# A Nanobody on a Helical Face of a DUF1841 Family Protein

A glutamate stands out on this target's binding face: a negative charge on a helix, with a second glutamate nearby on another helix and mostly apolar side chains around them. A binder here has to satisfy the charges and cover the grease. The target is a bacterial DUF1841 family protein, and the binder is a nanobody.

Target sequence: MEKYDPTIAPDPVEWLELDEQERVDMAVTYHEAAKIKLPNVTLHAVVHVVVENQIAEGLQSTVRAMERLVVKDRLSRHDALHAIGSVVSEHMVAAMKTTDSNYASTAQARYDTAVDRLTAKKWKRLYG

Starting nanobody: EVQLVESGGGLVQAGGSLRLSCVASGIGYSPYLTAWYRQPPGNERDWVATILGDITNYADSVKGRFTVSRDNAKNTLYLQMNSLEPEDTATYYCWDMSRFIWGQGTLVTVSS

Residues are numbered sequentially along each chain shown, not by an antibody scheme. The distinctive glutamate is the target's E20, and its partner is E57. Around them lie V24, L43, V46, V50, M92 and M96, with H91, A104, A107, Q108 and Y111 further along the face. In the starting model, the binder's R99 (CDR3) forms salt bridges with both glutamates, CDR1 and CDR2 cover the apolar middle, and W95 and F100 (CDR3) lie toward H91 and A107.

All structures and all effects on binding described here are computed from models; none has been tested by experiment. Each mutant is compared with the incumbent, the best design so far, and replaces it only if predicted to bind better.

## 1. L52I and F100V

The first mutant carries L to I at position 52 in CDR2 and F to V at position 100 in CDR3. In the incumbent, L52 packs on the target's L43, while F100 lies against H91, A107, Q108 and Y111.

Predicted affinity falls sharply, and the incumbent stays. Neither new side chain settles into a reliable position in the model. Valine is smaller than phenylalanine and has no ring, so it probably covers the H91–Y111 area poorly.

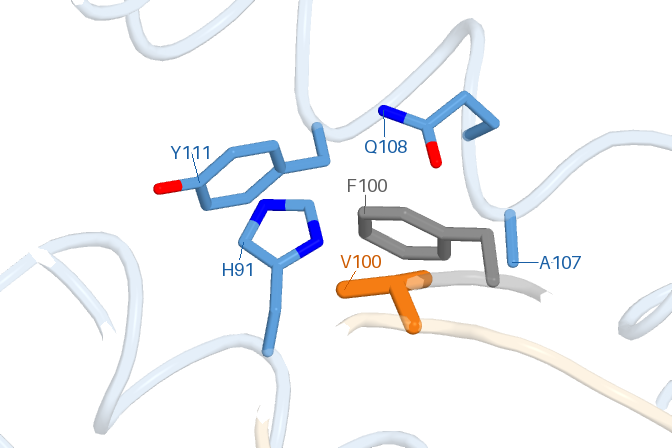
F to V at position 100 of the binder, near target residues H91, A107, Q108 and Y111; the old side chain is gray, the new one orange and the target's residues blue. In every panel, a dashed line is a polar contact in that particular model; a bond that most other predictions lack is treated as absent in the text.

## 2. S98E and F100L

Two CDR3 edits come together: S to E at position 98 and F to L at position 100. S98 packs on the target's V50 and its backbone hydrogen-bonds to Q54; F100 has the contacts described above.

The calculation strongly disfavors the pair, so the incumbent is kept. The model gives no trustworthy placement for either residue. A charged glutamate is expected to sit poorly against apolar V50, though leucine's loss of the aromatic ring may matter as much.

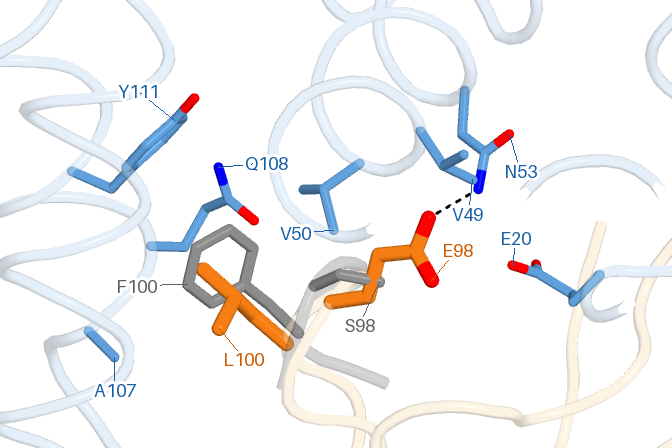
S to E at position 98 and F to L at position 100, with target residues including E20, V50, N53, A107 and Y111.

## 3. G28S and W95M

Here G becomes S at position 28 in CDR1, and W becomes M at position 95 in CDR3. The backbone of G28 hydrogen-bonds to the target's R23; W95 packs on H91, A95, A104 and A107.

The modelled interaction gets much weaker, and the incumbent remains. S28 only skims L16, E20 and R23, and M95 has little more than a glancing touch on Y103. M97 gains M92 but loses its backbone bond to H91. Methionine lacks tryptophan's broad aromatic surface, a likely handicap here.

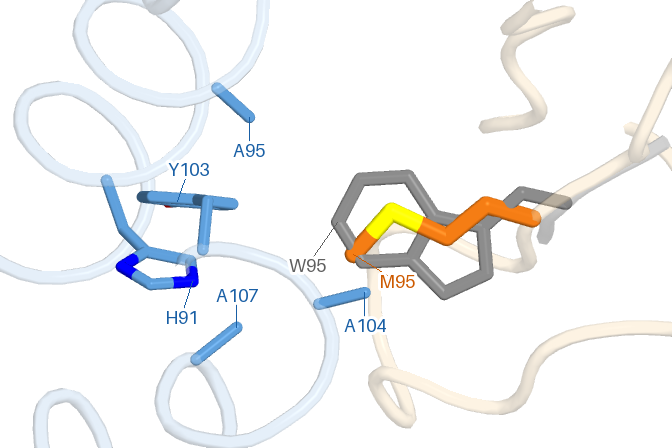
W to M at position 95, near target residues H91, A95, Y103, A104 and A107.

## 4. Y32A and R99T

This mutant has Y to A at position 32 in CDR1 and R to T at position 99 in CDR3. Y32 packs on the target's Q21, V24 and V46, and its backbone hydrogen-bonds to E20. R99 forms salt bridges with E20 and E57, despite having the like-charged R23 close by.

A large drop in predicted affinity follows, and the edits are not carried forward. A32 packs only on E20, and T99 only on E57. Uncharged threonine cannot form a salt bridge, which probably contributes to the loss.

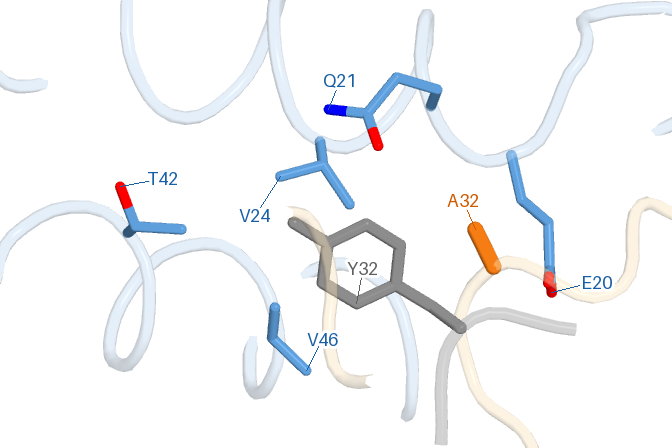
Y to A at position 32, near target residues E20, Q21, V24, T42 and V46.

## 5. W95H and F100I

Both edits fall on CDR3 aromatics: W to H at position 95 and F to I at position 100. W95 covers H91, A95, A104 and A107 of the target; F100 covers H91, A107, Q108 and Y111.

Binding is predicted to be far weaker, and the incumbent is unchanged. Neither replacement finds a dependable position. Histidine is smaller and more polar than tryptophan, and isoleucine has no ring, so the apolar cover is probably reduced at both places.

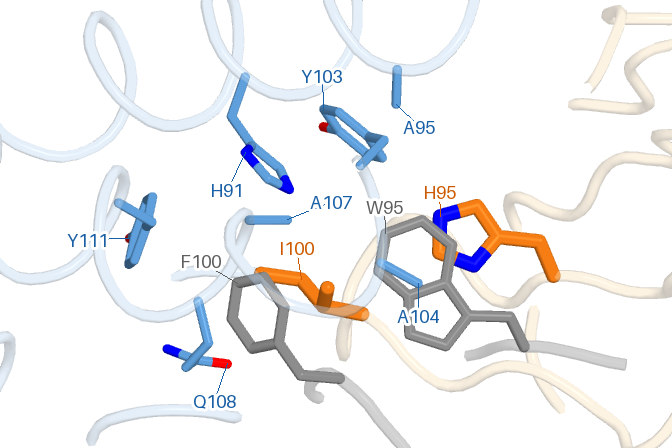
W to H at position 95 and F to I at position 100, near target residues H91, A104, A107, Q108 and Y111.

## 6. Y32P and L52F

The edits are Y to P at position 32 in CDR1 and L to F at position 52 in CDR2. Y32 touches Q21, V24 and V46 and bonds to E20 through its backbone; L52 packs on L43.

The calculation sees essentially no difference, so the incumbent stays. P32 keeps only a packing contact with E20, while F52 holds L43 and adds M92 and M96. The larger apolar ring at 52 may compensate for what is lost at 32.

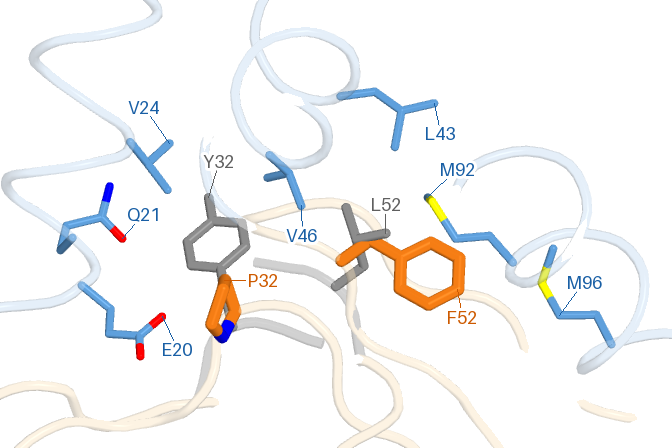
Y to P at position 32 and L to F at position 52, near target residues E20, V24, L43, M92 and M96.

## 7. L52I and S98G

L to I at position 52 returns, now beside S to G at position 98 in CDR3. L52 packs on the target's L43; S98 packs on V50, with a backbone hydrogen bond to Q54.

Predicted affinity rises, and this mutant becomes the incumbent. I52 still packs on L43, and G98 keeps the backbone bond to Q54 while giving up V50. These contacts do not explain the gain, and the two edits cannot be separated.

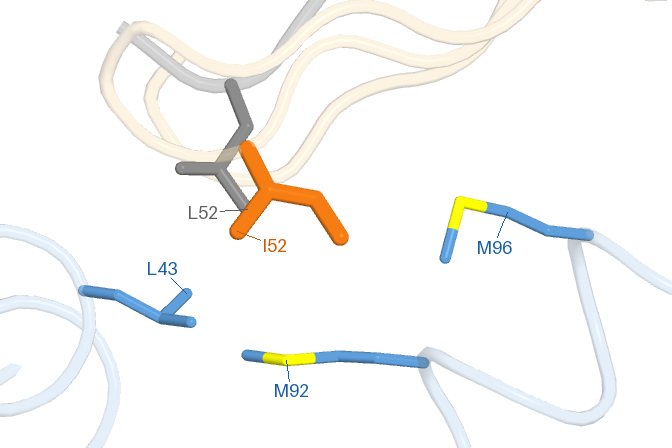
L to I at position 52, near target residues L43, M92 and M96.

## 8. I52L and G53V

Position 52 goes from I back to L, and the neighboring CDR2 residue changes from G to V at position 53. I52 packs on the target's L43; G53 has no steady contact.

The prediction barely moves, and the incumbent holds. L52 now reaches M92 and M96 as well as L43, and V53 packs on T42, L43 and V46. More apolar contact brings no predicted benefit here, and the contacts do not say why.

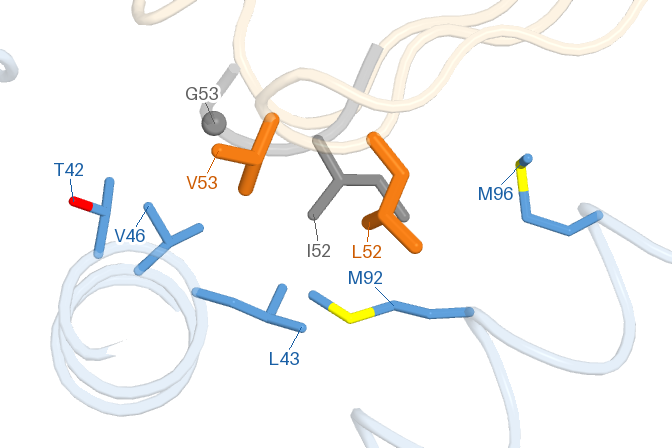
I to L at position 52 and G to V at position 53, near target residues T42, L43, V46, M92 and M96.

## 9. T50I and F100D

T becomes I at position 50 in CDR2, and F becomes D at position 100. T50 packs on the target's M96, and F100 on H91, A107, Q108 and Y111.

The mutant is heavily disfavored by the calculation, leaving the incumbent in place. Both new residues lack a reliable placement. Aspartate swaps an apolar ring for a small negative charge, an unlikely match for the surface F100 covers.

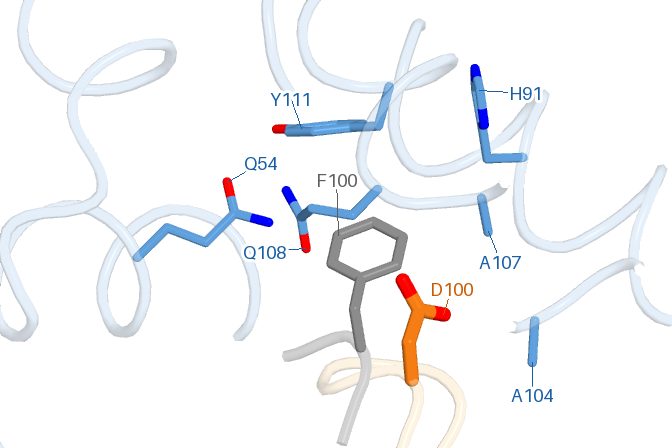
F to D at position 100, near target residues Q54, H91, A104, A107, Q108 and Y111.

## 10. S30N and M97L

The edits are S to N at position 30 in CDR1 and M to L at position 97 in CDR3. S30 merely brushes the target's E20 in this incumbent; M97 makes a backbone hydrogen bond to H91.

The modelled interaction gets stronger, and both edits are carried forward. N30 packs on D19 and E20, and its side chain hydrogen-bonds to the backbone of E20. L97 keeps the H91 bond and adds packing on A95. Asparagine's larger polar side chain may help at 30, but the edits' shares are unknown.

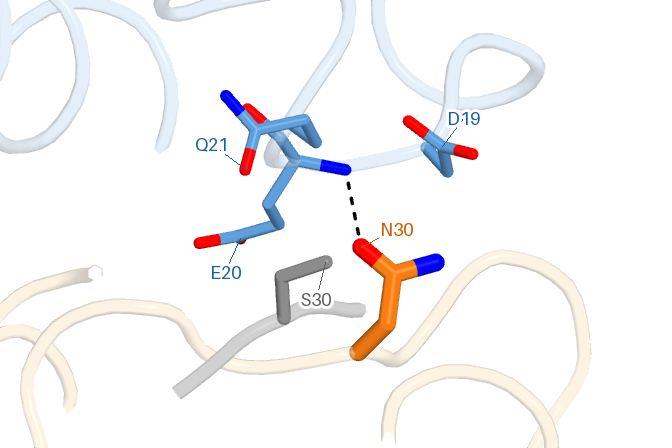
S to N at position 30, near target residues D19, E20 and Q21.

## 11. L33E and L97N

Two leucines change: L to E at position 33 in CDR1 and L to N at position 97 in CDR3. L33 packs on the target's M92; L97 packs on A95 and bonds to H91 through its backbone.

Predicted affinity drops steeply, so the incumbent is retained. E33 packs on V46 and M92, but N97 only grazes H91, M92, A95 and Y103, and the backbone bond is gone. Polar asparagine is probably a poor stand-in for leucine beside these apolar residues.

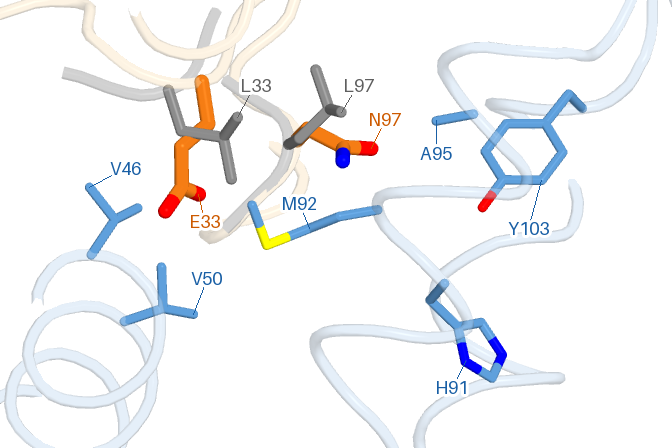
L to E at position 33 and L to N at position 97, near target residues V46, V50, H91, M92 and A95.

## 12. G28V and F100H

G changes to V at position 28, and F to H at position 100. G28 makes only slight contact with the target's L16 and R23; F100 packs on H91, A107, Q108 and Y111.

The result is a much weaker predicted interaction, and neither edit is kept. V28 packs on D19. H100 gains a hydrogen bond to Q108 but loses H91 and Y111, while N30 and Y32 give up their bonds to E20. Histidine's more polar ring may suit this apolar contact less well.

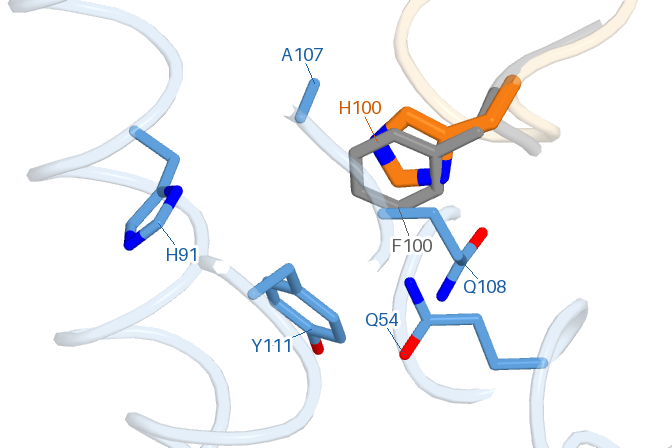
F to H at position 100, near target residues Q54, H91, A107, Q108 and Y111.

## 13. W95F and F100Y

This pair keeps both positions aromatic: W to F at position 95 and F to Y at position 100. W95 packs on the target's H91 and A107, and F100 on H91, A107, Q108 and Y111.

Even so, the calculation puts the mutant far below the incumbent, which stays. F95 has no steady contact, Y100 loses H91, and L97 loses its backbone bond to H91. Phenylalanine is smaller than tryptophan and probably cannot cover the same area.

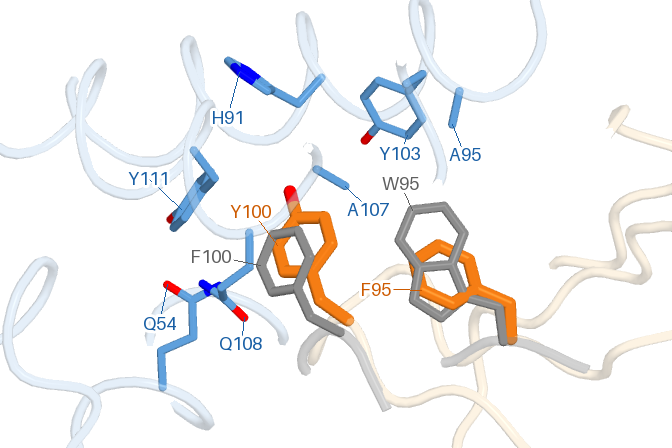
W to F at position 95 and F to Y at position 100, near target residues H91, Y103, A107, Q108 and Y111.

## 14. N30Y and W95S

N becomes Y at position 30, and W becomes S at position 95. N30 packs on the target's D19 and E20 and bonds to the E20 backbone; W95 packs on H91 and A107.

Binding is predicted to weaken greatly, and the incumbent survives. Y30 hardly meets E20, although neighboring Y29 now packs there, and S95 touches nothing steadily. Serine is small and polar, so it likely leaves tryptophan's apolar contacts unfilled.

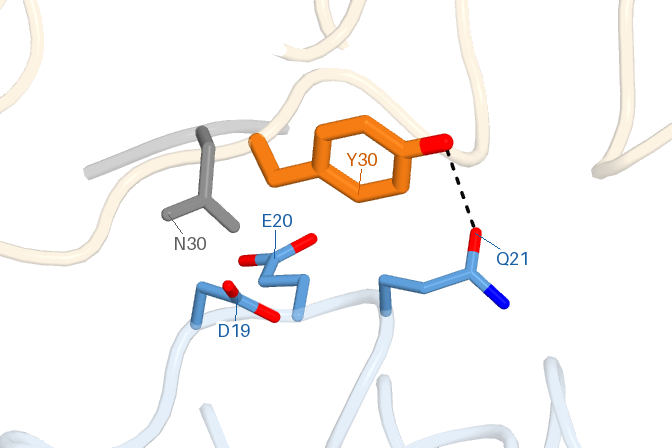
N to Y at position 30, near target residues D19, E20 and Q21.

## 15. N30H and I52W

The edits are N to H at position 30 and I to W at position 52. N30 has the D19 and E20 contacts just described; I52 packs on the target's L43 and V46.

Predicted affinity is about level, so the incumbent is not replaced. H30 bonds to E20 through its backbone. W52 packs on L43, M92 and M96 but leaves V46. The bulkier aromatic fits this apolar patch, and its gains may simply balance the losses.

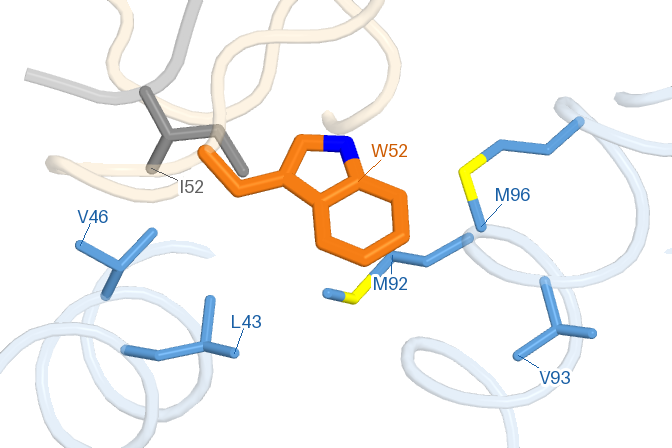
I to W at position 52, near target residues L43, V46, M92, V93 and M96.

## 16. R99H and F100W

Neighboring CDR3 residues change: R to H at position 99 and F to W at position 100. R99 forms salt bridges with the target's E20 and E57; F100 packs on H91, A107, Q108 and Y111.

The pair is predicted to bind far less well, and the incumbent stands. Neither side chain can be placed with confidence. Histidine is shorter than arginine and often uncharged, so it is expected to pair less well with the two glutamates.

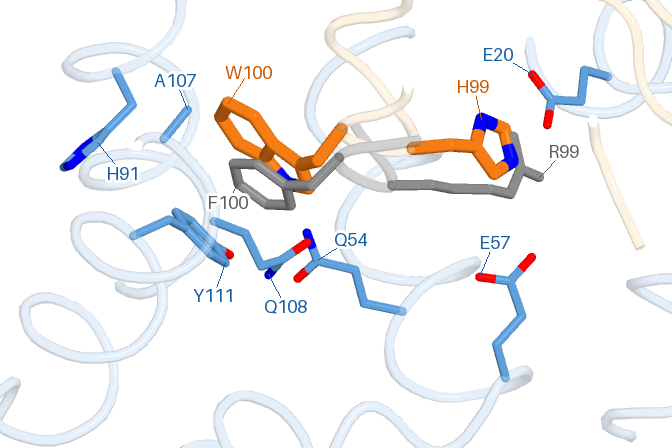
R to H at position 99 and F to W at position 100, near target residues E20, E57, H91, A107 and Y111.

## 17. Y32I and L33E

Adjacent CDR1 residues change: Y to I at position 32 and, once more, L to E at position 33. Y32 packs on the target's Q21, V24 and V46, with a backbone bond to E20; L33 packs on M92.

This mutant is favored by the calculation and becomes the incumbent. I32 packs on E20, Q21 and V24, and E33 packs on V50. E33 also lies close to E20, where like charges should repel, so the contacts leave the gain largely unexplained.

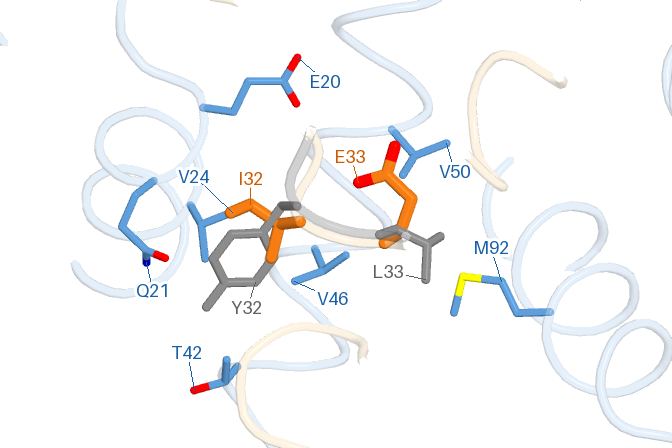
Y to I at position 32 and L to E at position 33, near target residues E20, Q21, V24, V46 and V50.

## 18. I32T and F100L

I changes to T at position 32, and F to L at position 100. I32 packs on the target's E20, Q21 and V24, and F100 on H91, A107, Q108 and Y111.

Predicted affinity falls, and the incumbent remains. T32 keeps Q21 and V24 but loses E20; L100 keeps all its contacts except Y111. Leucine is apolar but not aromatic, which may be part of the cost.

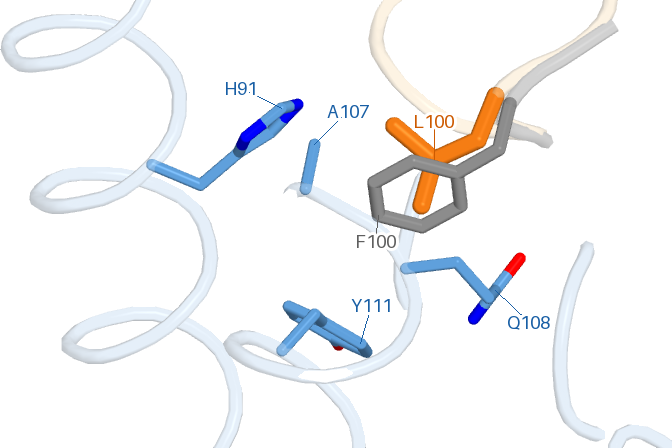
F to L at position 100, near target residues H91, A107, Q108 and Y111.

## 19. N30S and L97V

The last mutant has N to S at position 30 and L to V at position 97. N30 now only lightly touches the target's D19 and E20; L97 makes its backbone bond to H91.

The modelled interaction gets weaker, and neither edit is adopted. Yet S30 hydrogen-bonds to D19 and the E20 backbone, and V97 keeps the H91 bond while packing on H91 and A95. I32 does lose E20 and Q21, but the contacts as a whole do not account for the result.

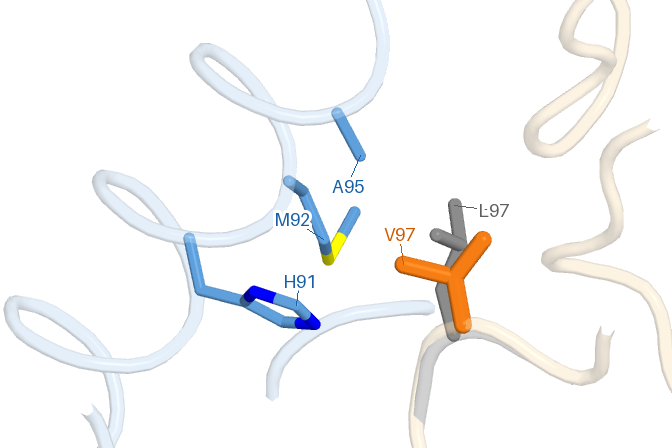
L to V at position 97, near target residues H91, M92 and A95.

## The overall best

The best design is the mutant from section 17, which carries S30N, Y32I, L33E, L52I, M97L and S98G. It is predicted to bind far better than the starting nanobody.

Final nanobody: EVQLVESGGGLVQAGGSLRLSCVASGIGYNPIETAWYRQPPGNERDWVATIIGDITNYADSVKGRFTVSRDNAKNTLYLQMNSLEPEDTATYYCWDLGRFIWGQGTLVTVSS

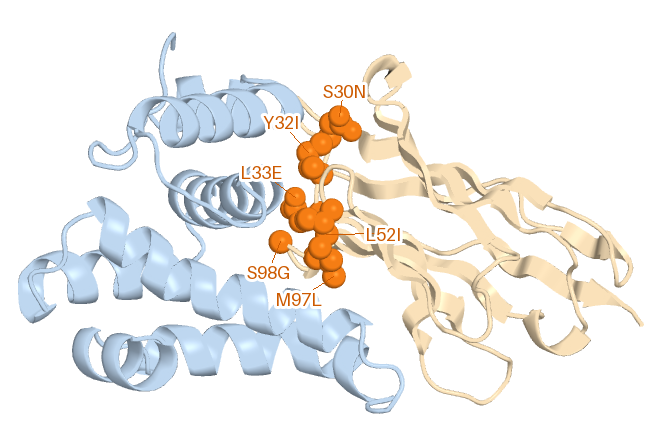
The whole final complex, with the target in pale blue, the binder in pale orange, and the side chains that differ from the start as orange spheres.

## What this target wants from a binder

The predictions favor keeping phenylalanine at position 100, against H91, A107, Q108 and Y111. Every mutant that replaces it loses, whether the newcomer is aliphatic, acidic, polar or another aromatic. Each also carries a second edit, but L52I, the partner of F100V, reappears in a winning pair, which points suspicion at the valine. Tryptophan is likewise favored at 95: methionine, histidine, phenylalanine and serine, all smaller, each appear in a sharp loss.

At 99, the predictions favor arginine, whose positive charge answers E20 and E57. Threonine and histidine both coincide with large losses, though never alone. At 97, leucine is part of a gain, while asparagine and valine accompany losses. Asparagine looks the more doubtful, since its partner L33E later joins a success.

Position 52, facing L43 and sometimes M92 and M96, accepts several apolar side chains; isoleucine is in the best design, and larger ones bring no clear gain. Position 30 favors a modest polar residue, asparagine, with histidine about equal in its one pairing. Isoleucine at 32, glutamate at 33 and glycine at 98 all arrive in winning pairs, so their separate value is unknown.

What the predictions advise against is trimming the CDR3 aromatics, giving up the positive charge at 99, or assuming that more contacts must mean tighter binding.